The target was the ribonuclease VapC from Actinomycetes.

Target sequence: MIYLDSSALVKLIHPELETRALRSWLAARPGLSVSSALGMLEVTRALRRSDPAALPRVPGVLARVTLVPIDEPVIAAAAALSDPLLRSLGALHLATALRLGAPSLVFVSYDKRLSVAAAQERLNVAVPV

Starting minibinder sequence: LHDALSVEEFYAAFRAAKRHKDGLRSGDEESAREGLAALRRILREHLDDEDYEYYFAIITYIA

Co-folded model of the target and the binder:
Amino acid sequence: MIYLDSSALVKLIHPELETRALRSWLAARPGLSVSSALGMLEVTRALRRSDPAALPRVPGVLARVTLVPIDEPVIAAAAALSDPLLRSLGALHLATALRLGAPSLVFVSYDKRLSVAAAQERLNVAVPV
Amino acid sequence: LHDALSVEEFYAAFRAAKRHKDGLRSGDEESAREGLAALRRILREHLDDEDYEYYFAIITYIA
């Protein structure tokens, strides 16, 4: 199981140097790709600001990703995380990933603070480059 | 990616939005009004106009 945060999702939609590495890394690891339902809102906002021409690609890319809904248990779990440097949206991604409980889950993020926090929670972290 | 609220602020805003929606569902107009007022106050205290609209939409959608 592979968890993709919003920074990883954006790279799948907006072609960057890391996009090729990320796609190759995913292709080598067949399995369920998962994110938060929040990821659709974050990706849409980020692309509206940085690359509006990429917006038509969002539905096609996200159709390959299982989106986990945000509910009260996830928000409570995010609030219980001990890292004081995590902000709300990053904490929601980490809490969502932790609650999946998959022992082989790989957490993929290009956000340095979130990657460090995920590693501190003992998740397997990847930053394909 | 932009992440403007602390976890505590987000959770407080979510509970206010939930109080608003629960009040609407139950016909408790006072709770609905109080929940909406609290949601707006929390977001306005911490966010600029653009972030306010974004987080308002997120939080009301998920509540």

All structures and changes in binding described here were computed predictions, not laboratory measurements.

Round 1 put tryptophan in place of Phe10, in the binder's first helix, where the phenylalanine rested against the target's Ile75, Ser88 and Leu92. The predicted verdict on this swap was affinity-reducing. The variant could not be placed on the target with confidence, so it offered no contacts to interpret, though the larger ring may have been hard to accommodate. The starting design remained the running best.

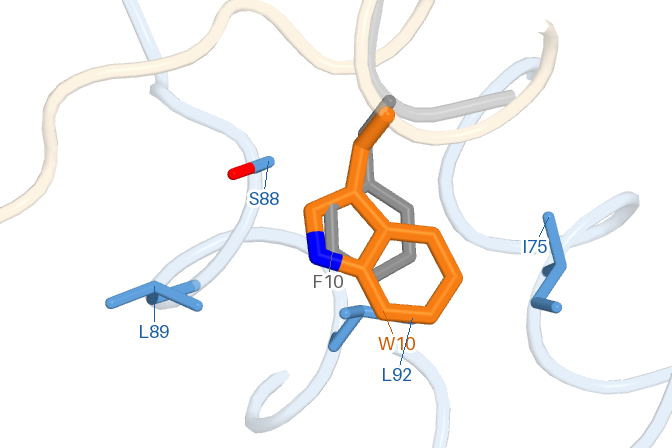
Tryptophan (orange) in place of the binder's Phe10 (gray), with target residues Ile75, Ser88, Leu89 and Leu92 in blue. These views use one predicted model apiece and draw its polar contacts as dashes; the text follows the consensus of the predictions, so the two can differ.

Round 2 put aspartate in place of Tyr54, in the binder's third helix. The tyrosine lay against the target's Leu41 and Arg45. Once aspartate was introduced, the design became a far tighter binder in the prediction. Asp54 gave up Leu41, stayed against Arg45 and formed salt bridges with the target's Arg45 and Arg49. Among other shifts, the binder's Glu50 added packing and a backbone hydrogen bond to Arg49, while its Tyr11 lost the target's Ala76 and Ala79. A carboxylate probably suited the neighboring positive charges better than an aromatic ring had. The swap was carried forward.

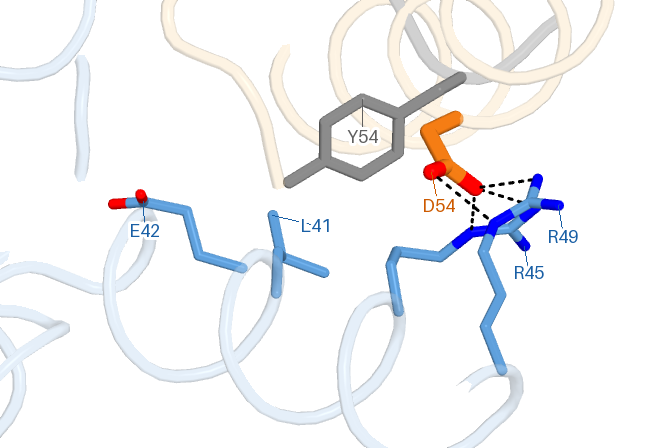
Aspartate in place of the binder's Tyr54, with target residues Leu41, Glu42, Arg45 and Arg49.

Round 3 tried glutamine in place of Tyr61, which sat near the end of the binder's third helix and touched the target's Leu41. The glutamine variant was predicted to bind more strongly than the running best. Gln61 touched the same leucine, so the contacts did not explain the gain. It joined Asp54 in the running best.

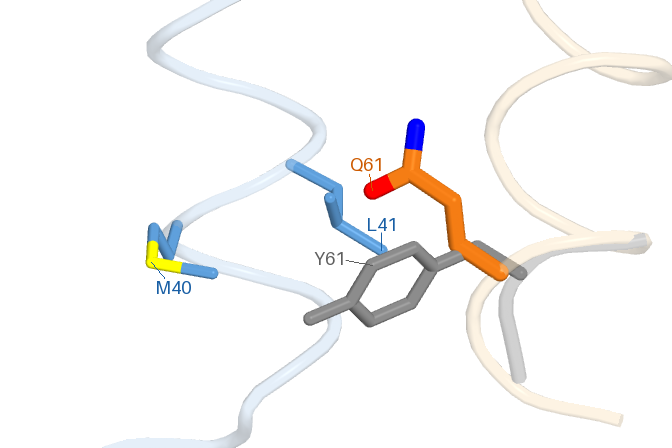
Glutamine in place of the binder's Tyr61, with target residues Met40 and Leu41.

Round 4 put arginine in place of the binder's Asp54, the salt-bridge partner of the target's Arg45 and Arg49. The prediction marked this swap as strongly affinity-reducing. Arg54 only grazed the target's Glu42, Arg45 and Leu89, and the salt bridges vanished, as did the backbone hydrogen bond from the binder's Glu50 to Arg49. Repulsion between like charges was the likely cause, consistent with the order at this position: negative aspartate, then neutral tyrosine, then positive arginine. Asp54 stayed.

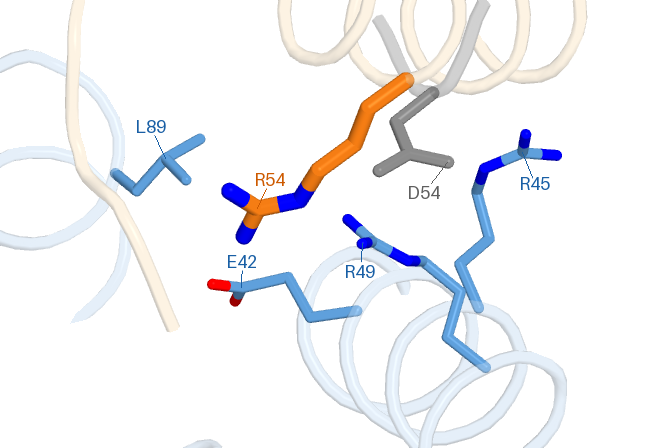
Arginine in place of the binder's Asp54, with target residues Glu42, Arg45, Arg49 and Leu89.

Round 5 tried valine in place of Tyr11, in the binder's first helix. The tyrosine hydrogen-bonded to the target's Glu72 and leaned on both Glu72 and Ile75. With valine introduced, the modelled binding became neither tighter nor weaker. Val11 kept only Ile75, but the binder's Phe10 also reached Ile75, and its Arg15 formed a salt bridge with Glu72. These neighbors may have made up for what the tyrosine had supplied. The swap was not kept.

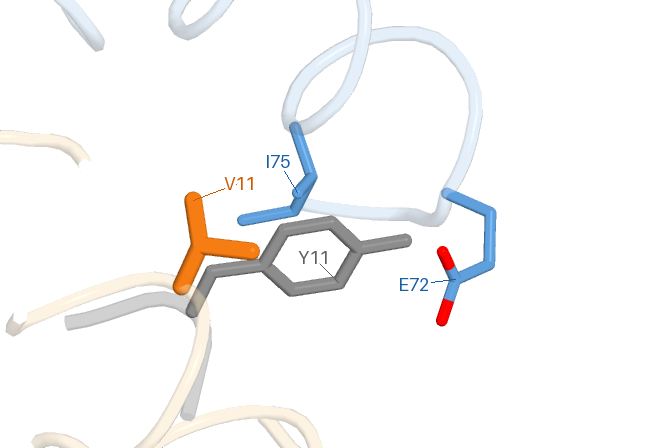
Valine in place of the binder's Tyr11, with target residues Glu72 and Ile75.

Round 6 put glutamate in place of the binder's Phe10, which in the running best sat against the target's Ser88 and Leu92. This variant was expected to bind far less strongly. No reliable arrangement of the complex emerged. A charge probably made a poor substitute for a nonpolar ring beside a leucine, since stripping water from a carboxylate is costly. Phe10 was retained.

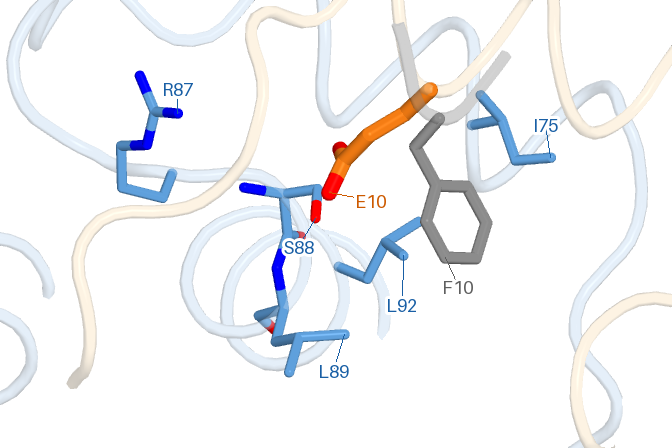
Glutamate in place of the binder's Phe10, laid onto the earlier design's pose, with target residues Ile75, Arg87, Ser88, Leu89 and Leu92.

Round 7 tried aspartate in place of Glu53, a residue of the binder's third helix that only brushed the target's Arg45. The computed verdict was affinity-neutral. Asp53 had equally little contact with that arginine, so shortening a peripheral side chain while keeping its charge apparently mattered little. The running best was unchanged.

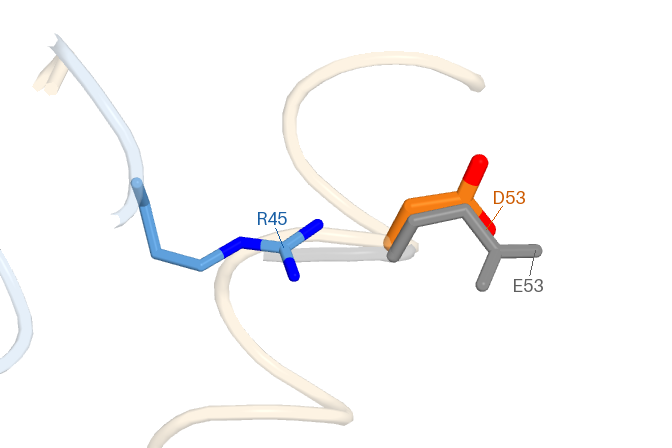
Aspartate in place of the binder's Glu53, with target residue Arg45.

Round 8 put phenylalanine in place of Tyr55, which reached from the binder's third helix to the target's Leu89. After the swap, predicted binding was about as tight as before. Phe55 held the same contact, and the binder's Ala57 came to touch the target's Arg45. The ring, rather than its hydroxyl, seemed to do the work here. Tyr55 stayed.

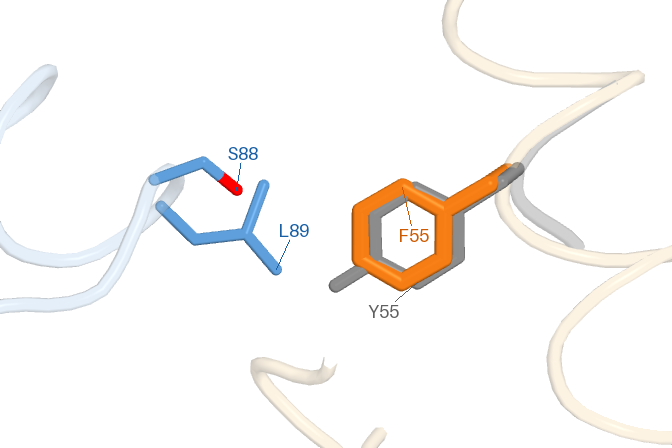
Phenylalanine in place of the binder's Tyr55, with target residues Ser88 and Leu89.

Round 9 tried glutamate in place of Ser6, in the loop before the binder's first helix. The serine had scant contact with the target's Arg87 and Ser88. The glutamate variant was predicted to bind about as strongly as the running best. Glu6 formed a salt bridge with Arg87, but backbone hydrogen bonds were lost from the binder's Ala4 to Arg87 and from its Glu50 to the target's Arg49. The gain and losses may have cancelled, and the swap was set aside.

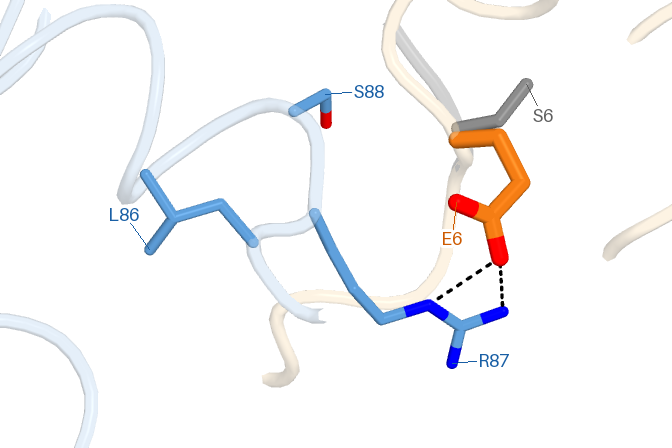
Glutamate in place of the binder's Ser6, with target residues Leu86, Arg87 and Ser88.

Round 10 put glutamate in place of the binder's Tyr55, whose side chain lay on the target's Leu89. This swap was computed to be strongly affinity-reducing. The binder's position on the target became uncertain. Since phenylalanine had been tolerated, the likely problem was trading a ring for a charge beside the leucine, even though an acid had helped just one position earlier. The running best kept Tyr55.

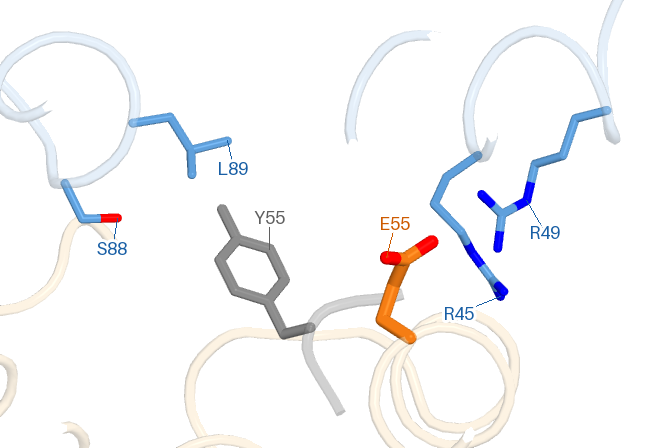
Glutamate in place of the binder's Tyr55, laid onto the earlier design's pose, with target residues Arg45, Arg49, Ser88 and Leu89.

Round 11 tried tryptophan in place of Ile62, at the end of the binder's third helix, where it met the target's Ile70. Once tryptophan was introduced, predicted binding became far weaker. Trp62 kept Ile70 and also reached the target's Ala37, Leu38 and Leu41. However, the binder's Glu50 lost its backbone hydrogen bond to the target's Arg49, and its Ile58 came away from the target's Arg45. The bulky ring may have nudged the helix out of its better seating. Ile62 was retained.

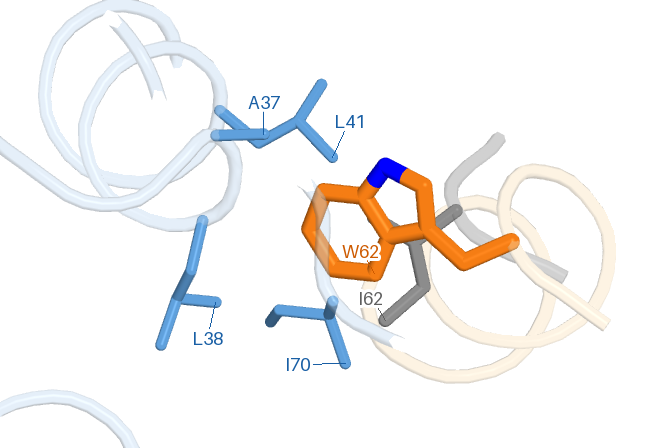
Tryptophan in place of the binder's Ile62, with target residues Ala37, Leu38, Leu41 and Ile70.

Round 12 again put tryptophan in place of Phe10, now in a binder carrying Asp54 and Gln61. The phenylalanine touched the target's Ser88 and Leu92. The variant was expected to bind much less strongly. This time the contacts could be read: Trp10 kept both partners and added the target's Ile70 and Ile75, while the binder's Ile62 gained the target's Leu38 and Leu41. The wider contact did not explain the loss, although crowding by the larger ring would fit both tryptophan results. The swap was dropped.

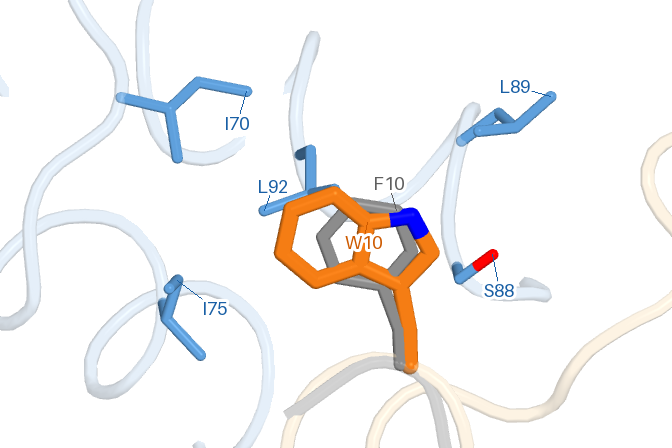
Tryptophan in place of the binder's Phe10, with target residues Ile70, Ile75, Ser88, Leu89 and Leu92.

Round 13 tried arginine in place of the binder's Tyr11, which still hydrogen-bonded to the target's Glu72 and lay against Glu72 and Ile75. The predicted verdict was affinity-enhancing. Arg11 formed a salt bridge with Glu72 and rested on the target's Ile75 and Ala76. The binder's Arg15 also paired with Glu72, and its Ala57 met the target's Arg45. Those secondary contacts had each appeared in neutral rounds, so the gain probably owed more to arginine itself, which combines a charged tip with a long nonpolar stem. The swap entered the running best.

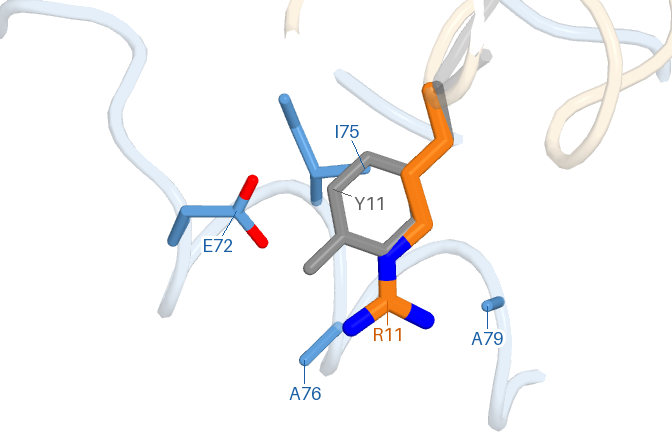
Arginine in place of the binder's Tyr11, with target residues Glu72, Ile75, Ala76 and Ala79.

Round 14 put glutamine in place of the binder's Phe10, still seated against the target's Ser88 and Leu92. With glutamine introduced, the modelled binding became far weaker. The binder adopted a different pose, with Gln10 against the target's Pro56. Because glutamine is uncharged, this suggested that charge alone had not explained the glutamate result, and that the site favored a nonpolar group of phenylalanine's size. Phe10 stayed.

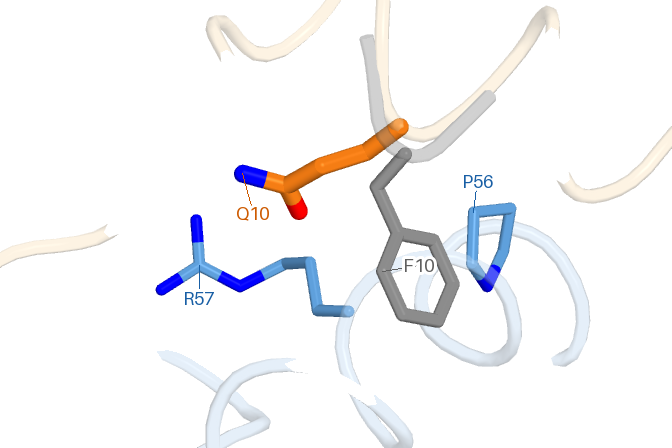
Glutamine in place of the binder's Phe10, with the old binder laid onto the new pose, and target residues Pro56 and Arg57.

Round 15 tried histidine in place of Asp3, in the binder's opening loop. The aspartate hydrogen-bonded to the backbone of the target's Ser88, Leu89 and Gly90 and to the Ser88 side chain. It also nestled against the target's Arg87 and Leu89, with its own backbone bonded to Arg87. The histidine variant was predicted to bind far less strongly. His3 lost that whole network and merely skimmed the target's Arg45. The binder's Ala4 also lost its bond to Arg87, and its Glu50 lost the salt bridge and packing with the target's Arg49. A compact carboxylate can accept hydrogen bonds from backbone amides at the start of a helix, a role histidine probably could not fill. Asp3 was retained.

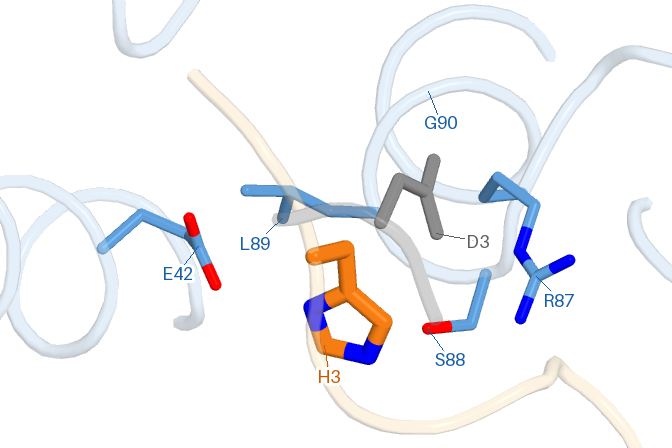
Histidine in place of the binder's Asp3, with target residues Glu42, Arg87, Ser88, Leu89 and Gly90.

Round 16 put tryptophan in place of Val7, which sat at the start of the binder's first helix against the target's Ala78 and Ala79. The prediction marked this swap as strongly affinity-reducing. Trp7 kept the alanines and added the target's Ile75 and Leu92, but the binder's Arg11 and Arg15 both lost their salt bridges with the target's Glu72. The large ring may have wedged the helix away from that glutamate. Val7 stayed.

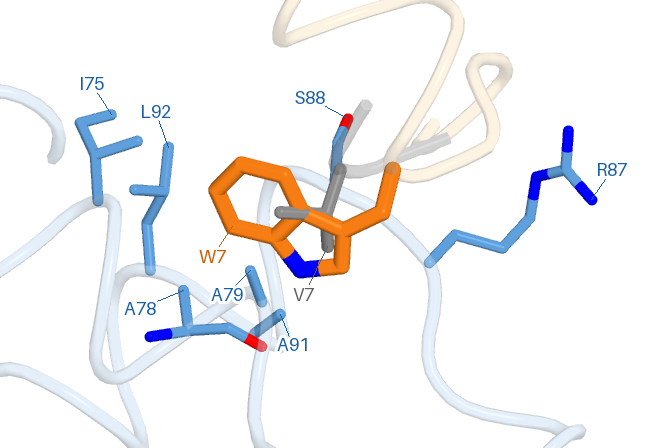
Tryptophan in place of the binder's Val7, with target residues including Ile75, Ala78, Ala79 and Leu92.

The best design overall carried aspartate in place of Tyr54, glutamine in place of Tyr61 and arginine in place of Tyr11. It was predicted to bind far better than the starting design, and its interface was modelled with confidence.

Final sequence: LHDALSVEEFRAAFRAAKRHKDGLRSGDEESAREGLAALRRILREHLDDEDYEDYFAIITQIA

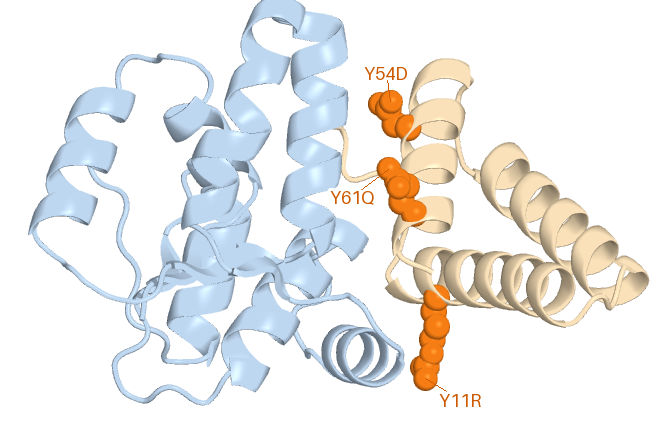
The final complex, with the target in pale blue, the binder in pale orange and the side chains that differ from the start as orange spheres.

Taken together, the predictions favored a binder that matched the target's charges on either side of a closely fitted nonpolar center. They favored aspartate at binder position 3 to grip the backbone of the target's Ser88 to Gly90, aspartate at 54, supported by Glu50, to face the target's Arg45 and Arg49, and arginine at 11, supported by Arg15, to meet the target's Glu72. For packing, they favored phenylalanine at binder position 10 against the target's Ser88 and Leu92, and either tyrosine or phenylalanine at 55 against its Leu89. Modest branched side chains suited binder positions 7 and 62, and glutamine did better than tyrosine at 61 for no evident reason. The swaps at 6 and 53 made little difference.

The predictions disfavored histidine at binder position 3, a positive charge at 54, polar replacements for the ring at 10, an acid at 55, and tryptophan at 7, 10 or 62, where touching more of the target came with weaker predicted binding.